Biochemist: A tyrosine tucked beside a pair of cysteines marks this site, on a putative zinc ribbon domain-containing protein from unclassified Bacteroidota. The binder is a helical miniprotein of 93 residues.

The target sequence is: MEKQICQSCGITLTEENKGLNADKSQNEEYCHYCFNYGEFTEPKMTLDLQIKKLSEMAISNFNLSEDEALTMAKKTLPKLKRWQH

The starting binder is: DFSEIAYIIDAFLAFMRHVDSIKEIKRFFVRFLKTIIKKLRKIADSEELKELIDELEEALKKLEKAKSDEESEKYIEKATRVLERILKYFANN

Here is the predicted structure of the unmutated complex.
């Protein structure tokens, strides 16, 4: 019913973008941009760096202002499983 | 490269789920479609992808001419479906 979202970057998970576990089965929590073959693609990524990365992408590609991009990233990313300790 | 553009599309569609105003959704879609069509045309190397880009451009043109929120929703949905087909194309190629 509810769509699954990547617990690292917040995109909607689809059959096409799910990451793969080490055994090549589909991972149900992370997309393939963030997680593949059982490992995070950027294992040293931090919440602050992810906020910066996604904000810069949104400014460049979605034409958001800096404030809009940061507000969206800061509202959504800290709630995701990867960034909760 | 397909991976970077695919991620931009996936991220845009996720962002749109958080926008509540149809007028703002239309504004974001029109601007995004112009940007993403340019990126897609630079990498298009098959007739299948070129046809998908043409469909996306047609949806953009109709969205720009839409005169009501109902028409805008129709062409936003069409553009979304074409973007999803482009993502499936990338997954299979």
């Amino acid at each position: 019913m509810e769509k699954q979202i990547c617990q690292s970057c917040g995109i909607t998970l689809t059959e096409e973008n799910k990451g793969l576990n080490a055994d090549k089965s589909q991972n149900e929590e992370y997309c393939h941009y963030c997680f593949n073959y059982g490992e995070f693609t950027e294992p040293k990524m931090t919440l602050d760096l992810q906020i910066k990365k996604l904000s810069e992408m949104a400014i460049s590609n979605f034409n958001l202002s800096e404030d809009e991009a940061l507000t969206m990233a800061k509202k959504t990313l800290p709630k995701l499983k990867r960034w909760q300790h | 490269d397909f991976s970077e553009i695919a991620y931009i599309i996936d991220a845009f569609l996720a962002f749109m789920r958080h926008v509540d105003s149809i007028k703002e959704i239309k504004r974001f879609f029109v601007r995004f479609l112009k940007t993403i069509i340019k990126k897609l045309r630079k990498i298009a190397d098959s007739e299948e992808l070129k046809e998908l880009i043409d469909e996306l451009e047609e949806a953009l043109k109709k969205l720009e001419k839409a005169k009501s929120d109902e028409e805008s929703e129709k062409y936003i949905e069409k553009a979304t479906r074409v973007l999803e087909r482009i993502l499936k194309y990338f997954a299979n190629n």

How do they meet?

Structural biologist: The binder's first helix lies across target loop residues I11 and Y33 and a greasy patch around M57 and F62, with its second helix alongside. All the structures and binding effects here are predicted, and none is measured.

Biochemist: What does the first step, Y7K+F15H, do to the binder?

Structural biologist: Predicted binding is far weaker. In the first helix, Y7 rests against target C9, I11, Y33 and L54. Lysine keeps only Y33 of these and brings its positive charge near target K53. Histidine at 15 still reaches target L64 and M72 but loses F62. Either loss of nonpolar contact could be responsible.

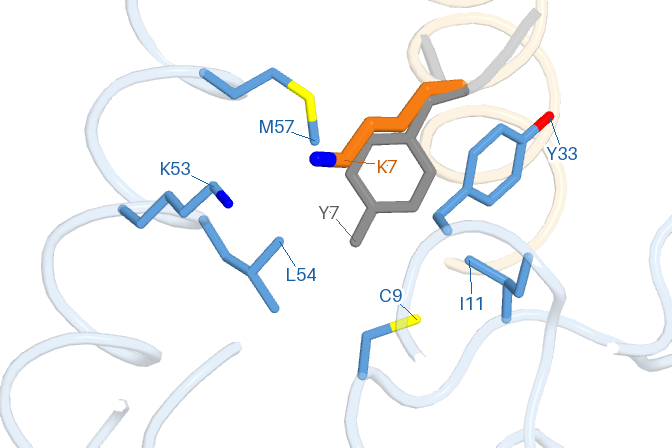
Y7K is shown near target C9, I11, Y33, K53 and L54, with the old side chain gray, the new one orange and target residues blue. Only one of the repeated predictions is pictured each time, with dashes for its possible hydrogen bonds; the discussion ignores those that don't recur across predictions.

Biochemist: And S3R, near the start of that helix?

Structural biologist: It scores about level with the starting design, which remains the incumbent. Serine only grazes target Y33, while arginine lies against it and hydrogen-bonds to the backbone of target H32. The added contacts bring no evident gain.

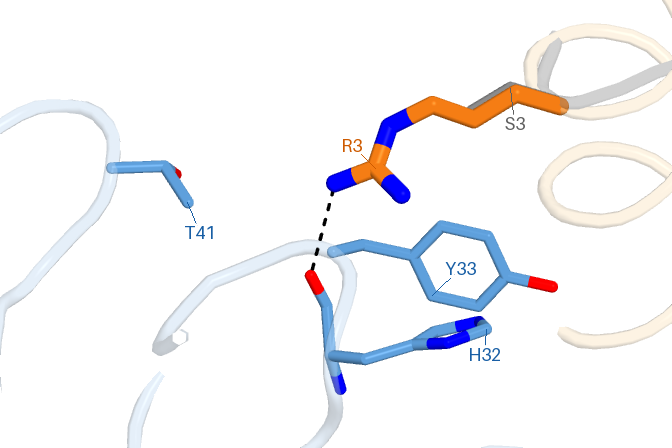
S3R is shown with target H32 and Y33.

Biochemist: How does D10S+F12E fare?

Structural biologist: Predicted affinity falls. Serine at 10 loses the aspartate's hydrogen bonds to target N17 and Y33. Glutamate at 12 gains one to target N61, but puts a charge against target F62, and binder Y7 and A11 lose nonpolar contacts. The two replacements' effects cannot be separated.

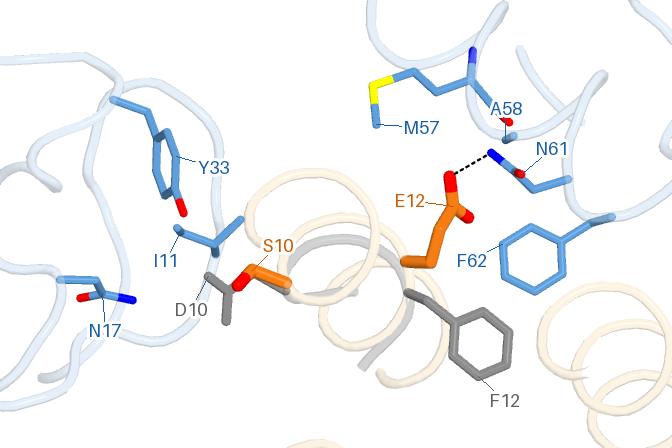
D10S+F12E is shown with target I11, N17, Y33, N61 and F62.

Biochemist: What about A11Q, in the middle of the first helix?

Structural biologist: That is expected to be a stronger binder, and it becomes the incumbent. Alanine touches target M57 and F62. Glutamine packs against target I11, L54 and M57 and hydrogen-bonds to the backbone of C9, so it seems to suit a greasy spot with a polar backbone within reach. In the second helix, binder T35 and K39 also gain hydrogen bonds to target N63 and N61, respectively.

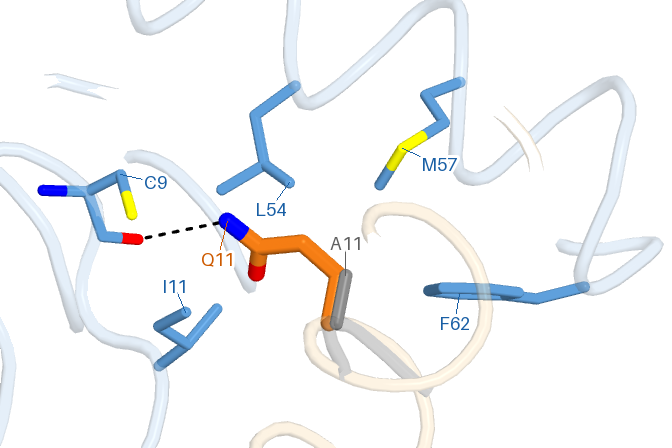
A11Q is shown among target C9, I11, L54, M57 and F62.

Biochemist: What happens with D10E?

Structural biologist: Predicted affinity is essentially unchanged. The longer acid still touches target I11 and trades a hydrogen bond to target Y33 for one to N17, apparently an even exchange. The incumbent keeps D10.

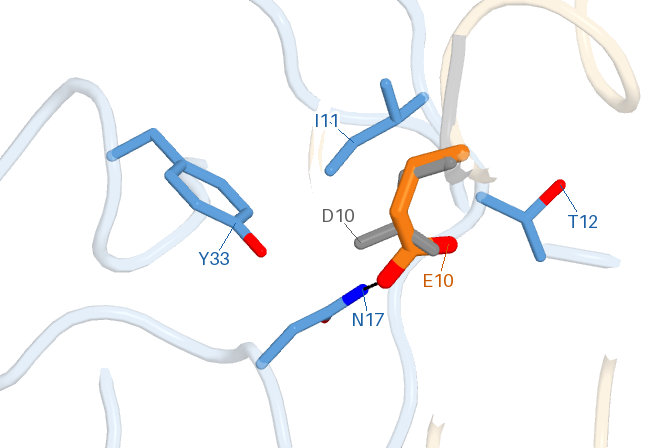
D10E is shown with target I11, N17 and Y33.

Biochemist: And S3R, now that the binder has Q11?

Structural biologist: Again it scores alongside the incumbent and is not kept. Arginine makes the same contacts with target Y33 and the H32 backbone. Perhaps fixing such a flexible side chain in place costs about as much as they return.

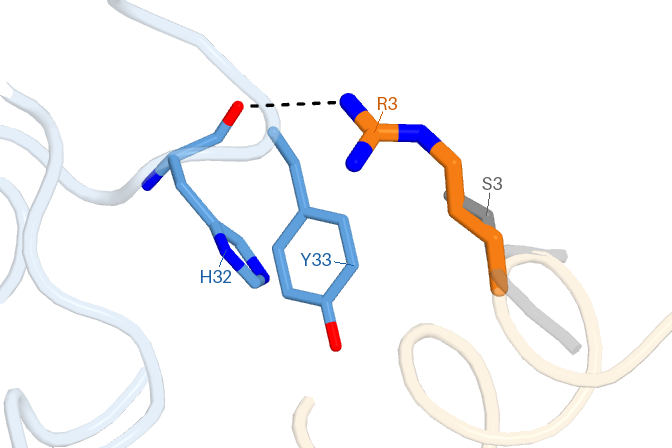
S3R is shown beside target H32 and Y33.

Biochemist: What does K39L do in the second helix?

Structural biologist: It is computed to be neutral, so K39 stays. Leucine gives up the lysine's hydrogen bond to target N61 and scarcely reaches that residue, which suggests the bond is worth little.

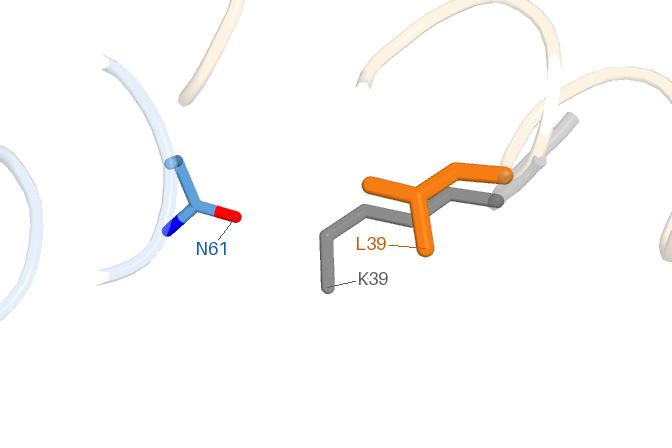
K39L is shown with target N61.

Biochemist: How does S3R+H18R compare?

Structural biologist: It scores above the incumbent and takes its place. R3 contacts target H32 and Y33 as before. Further along the first helix, H18 only brushes target T76, whereas arginine hydrogen-bonds to the backbone of target G10. Binder R17 loses its bonds to that backbone and to target T12, while binder A6 gains a backbone bond to target Y33. Since S3R alone makes no difference, H18R probably supplies the gain, though it may need R3 as a partner.

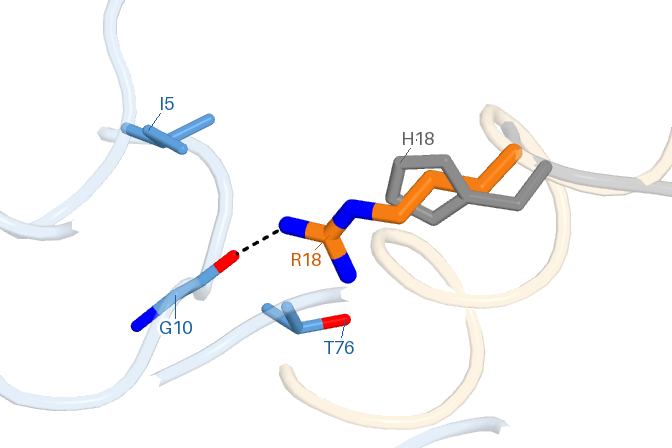
H18R is shown with target I5, G10 and T76.

Biochemist: What comes of F12W+R17F?

Structural biologist: The pair is computed to be unfavorable. Tryptophan at 12 lies against target F62 as phenylalanine does, with no new partner for its extra bulk. R17 touches target K3, but phenylalanine there finds no lasting contact. Either replacement might carry the cost.

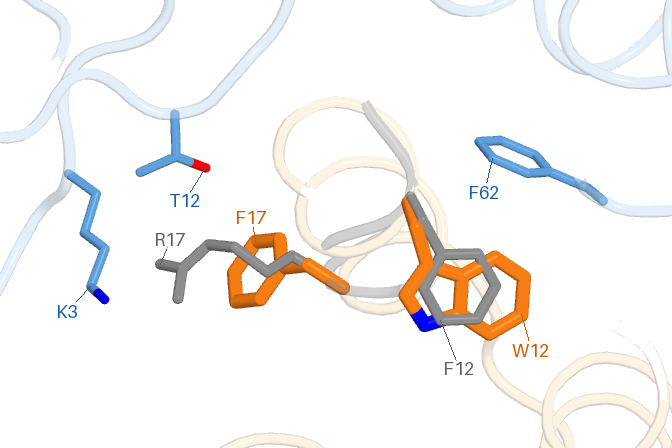
F12W+R17F is shown with target K3, T12 and F62.

Biochemist: And D10F?

Structural biologist: Predicted binding is weaker. The ring contacts target I11, T14 and N17, but cannot make the aspartate's hydrogen bonds to N17 and Y33. Binder A6 and Y7 also lose their backbone bonds to target Y33. Since glutamate is tolerated, this position probably needs a good hydrogen-bond acceptor more than extra surface.

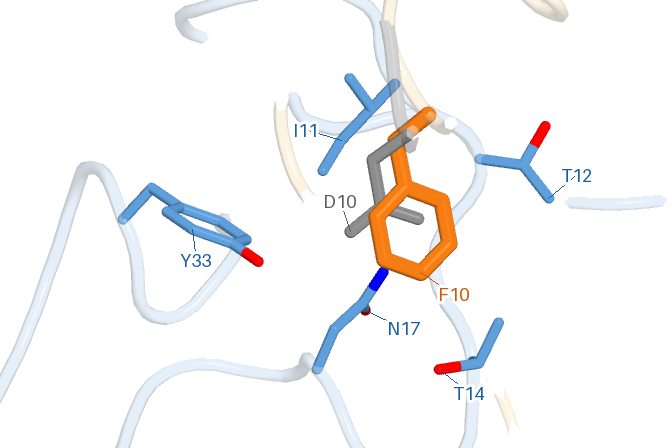
D10F is shown with target I11, T14, N17 and Y33.

Biochemist: What about F28Y, in the second helix?

Structural biologist: Predicted affinity holds steady, and F28 stays. Both rings rest on target L64, and the added hydroxyl finds no partner.

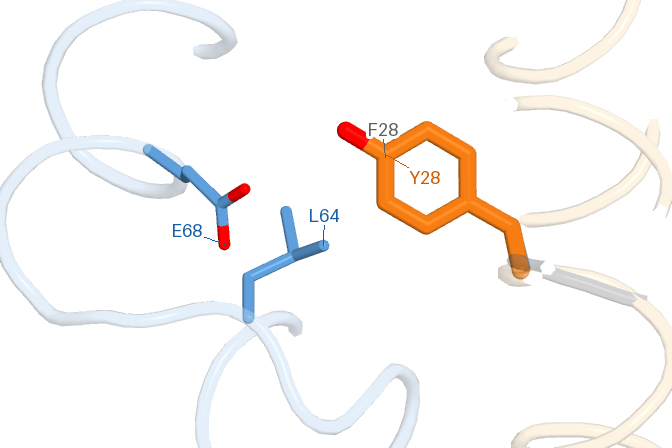
F28Y is shown with target L64 and E68.

Biochemist: How does Y7K do by itself?

Structural biologist: It scores below the incumbent. Lysine keeps the backbone hydrogen bond to target Y33 and still touches Y33 and M57, but loses target C9. A slender, charged chain probably covers this nonpolar surface less well than a ring, which fits the first step too.

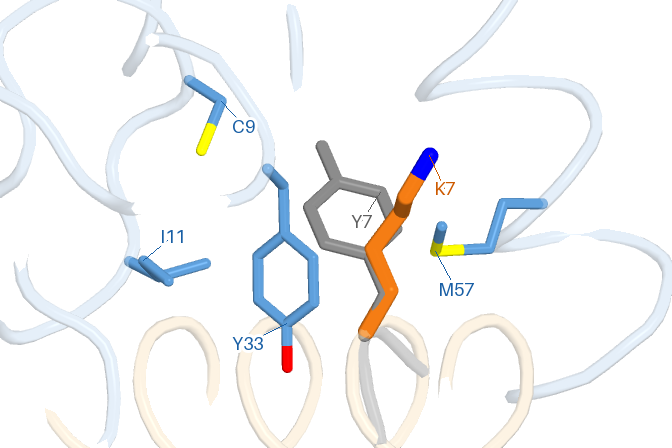
Y7K is shown with target C9, I11, Y33 and M57.

Biochemist: And the charge reversal E24K?

Structural biologist: Predicted binding is about the same, and the incumbent stands. Neither side chain at this second-helix position makes a stable contact with the target, which probably explains the indifference.

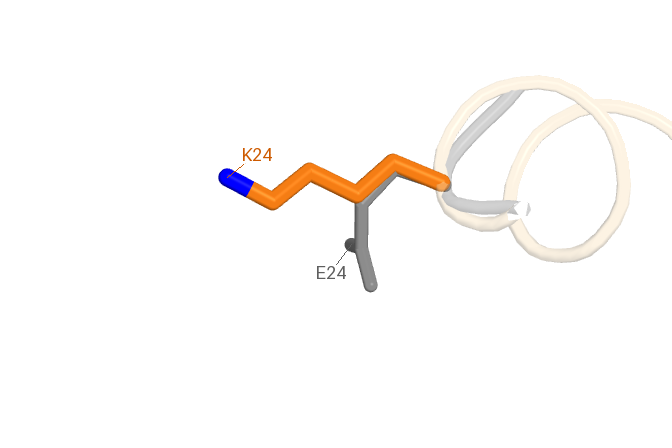
E24K is shown with no target residue close enough to draw.

Biochemist: What does A14K do in the first helix?

Structural biologist: Predicted affinity falls sharply. Alanine sits against target I11. Lysine loses that contact and hydrogen-bonds to target T12 and the G10 backbone. Meanwhile binder R18 loses its own bond to G10, and binder D10 and R31 lose theirs to target N17 and N63. Binder R17 also ends up near the like charge of target K3. I infer that a long side chain here disturbs the fit of the whole helix.

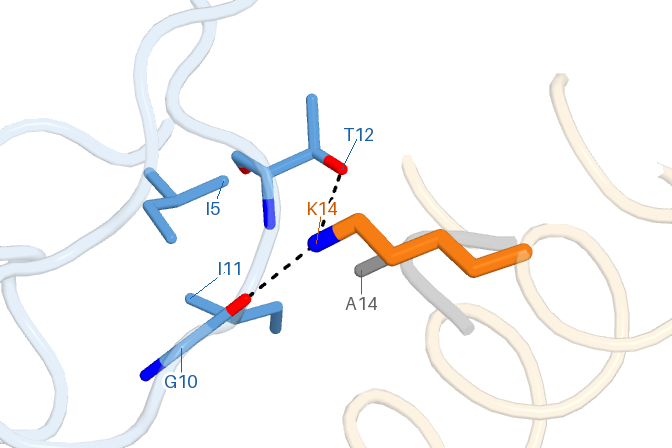
A14K is shown with target I5, G10, I11 and T12.

Biochemist: And the combination A6E+A14K?

Structural biologist: It is expected to be a much weaker binder. Glutamate at 6 touches target I11 and hydrogen-bonds to Y33, but binder Y7 loses its hold on that tyrosine. K14 again trades target I11 for a bond to T12, and binder D10 again loses target N17. A14K alone is enough for a large drop, so this says little about A6E except that it offers no rescue.

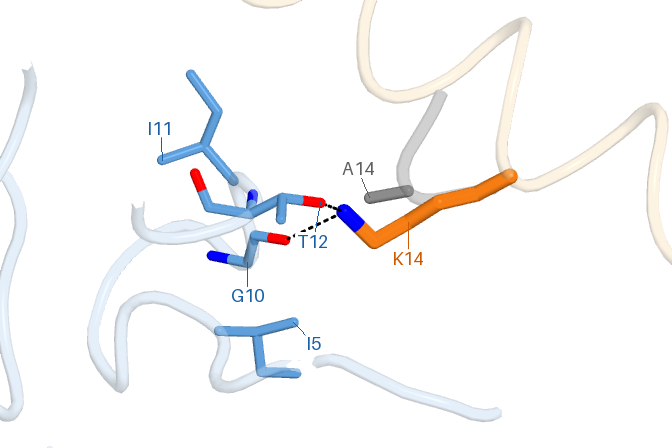
A14K, from the paired replacement, is shown with target I5, G10, I11 and T12.

Biochemist: What is the result of Q11L+R27K?

Structural biologist: It scores below the incumbent. Leucine keeps the packing against target I11, L54 and M57 and adds F62, but cannot hydrogen-bond to the C9 backbone. In the second helix, lysine at 27 preserves the arginine's salt bridge to target E68. The lost bond is the likelier cause, although neither replacement appears alone.

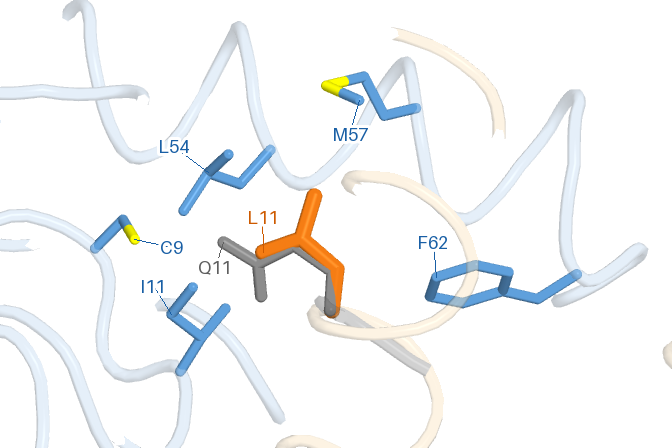
Q11L is shown among target C9, I11, L54, M57 and F62.

Biochemist: Which design is best overall?

Structural biologist: The one carrying S3R+A11Q+H18R. It is expected to be a far stronger binder than the starting design, and its interface is predicted with confidence.

Its sequence is: DFREIAYIIDQFLAFMRRVDSIKEIKRFFVRFLKTIIKKLRKIADSEELKELIDELEEALKKLEKAKSDEESEKYIEKATRVLERILKYFANN

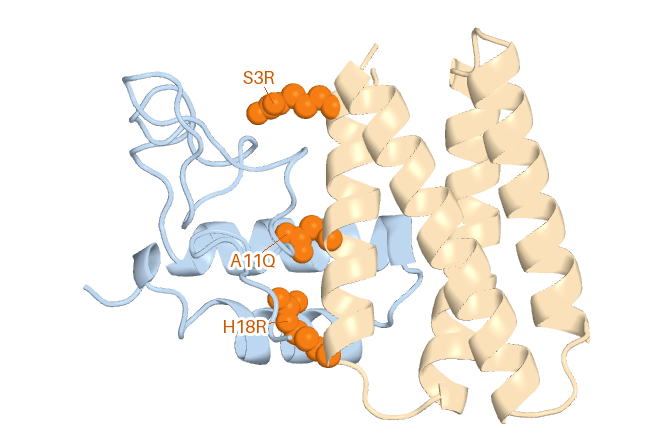
The final complex is shown with the target pale blue, the binder pale orange and the side chains that differ from the start as orange spheres.

Biochemist: So what does this target want from a binder?

Structural biologist: The predictions favor a first helix that fits closely against the target's loops and bonds to their backbone. On the binder, that means an aromatic ring at 7 against target C9, Y33 and M57, and an acid at 10 facing target N17 and Y33. Glutamine at 11 combines packing with a bond to target C9, position 14 stays small over target I11, and arginine at 18, alongside R3, reaches target G10.

Binder F12, F15, F28 and F32 cover the greasy patch of target F62, L64 and M72, although the evidence for each is less direct. Binder positions 3, 24 and 39 tolerate the replacements tried, as does 28 with tyrosine. The predictions argue against lysine at 7, phenylalanine at 10, probably leucine at 11, and most strongly lysine at 14, whose new hydrogen bonds come at the expense of those around it.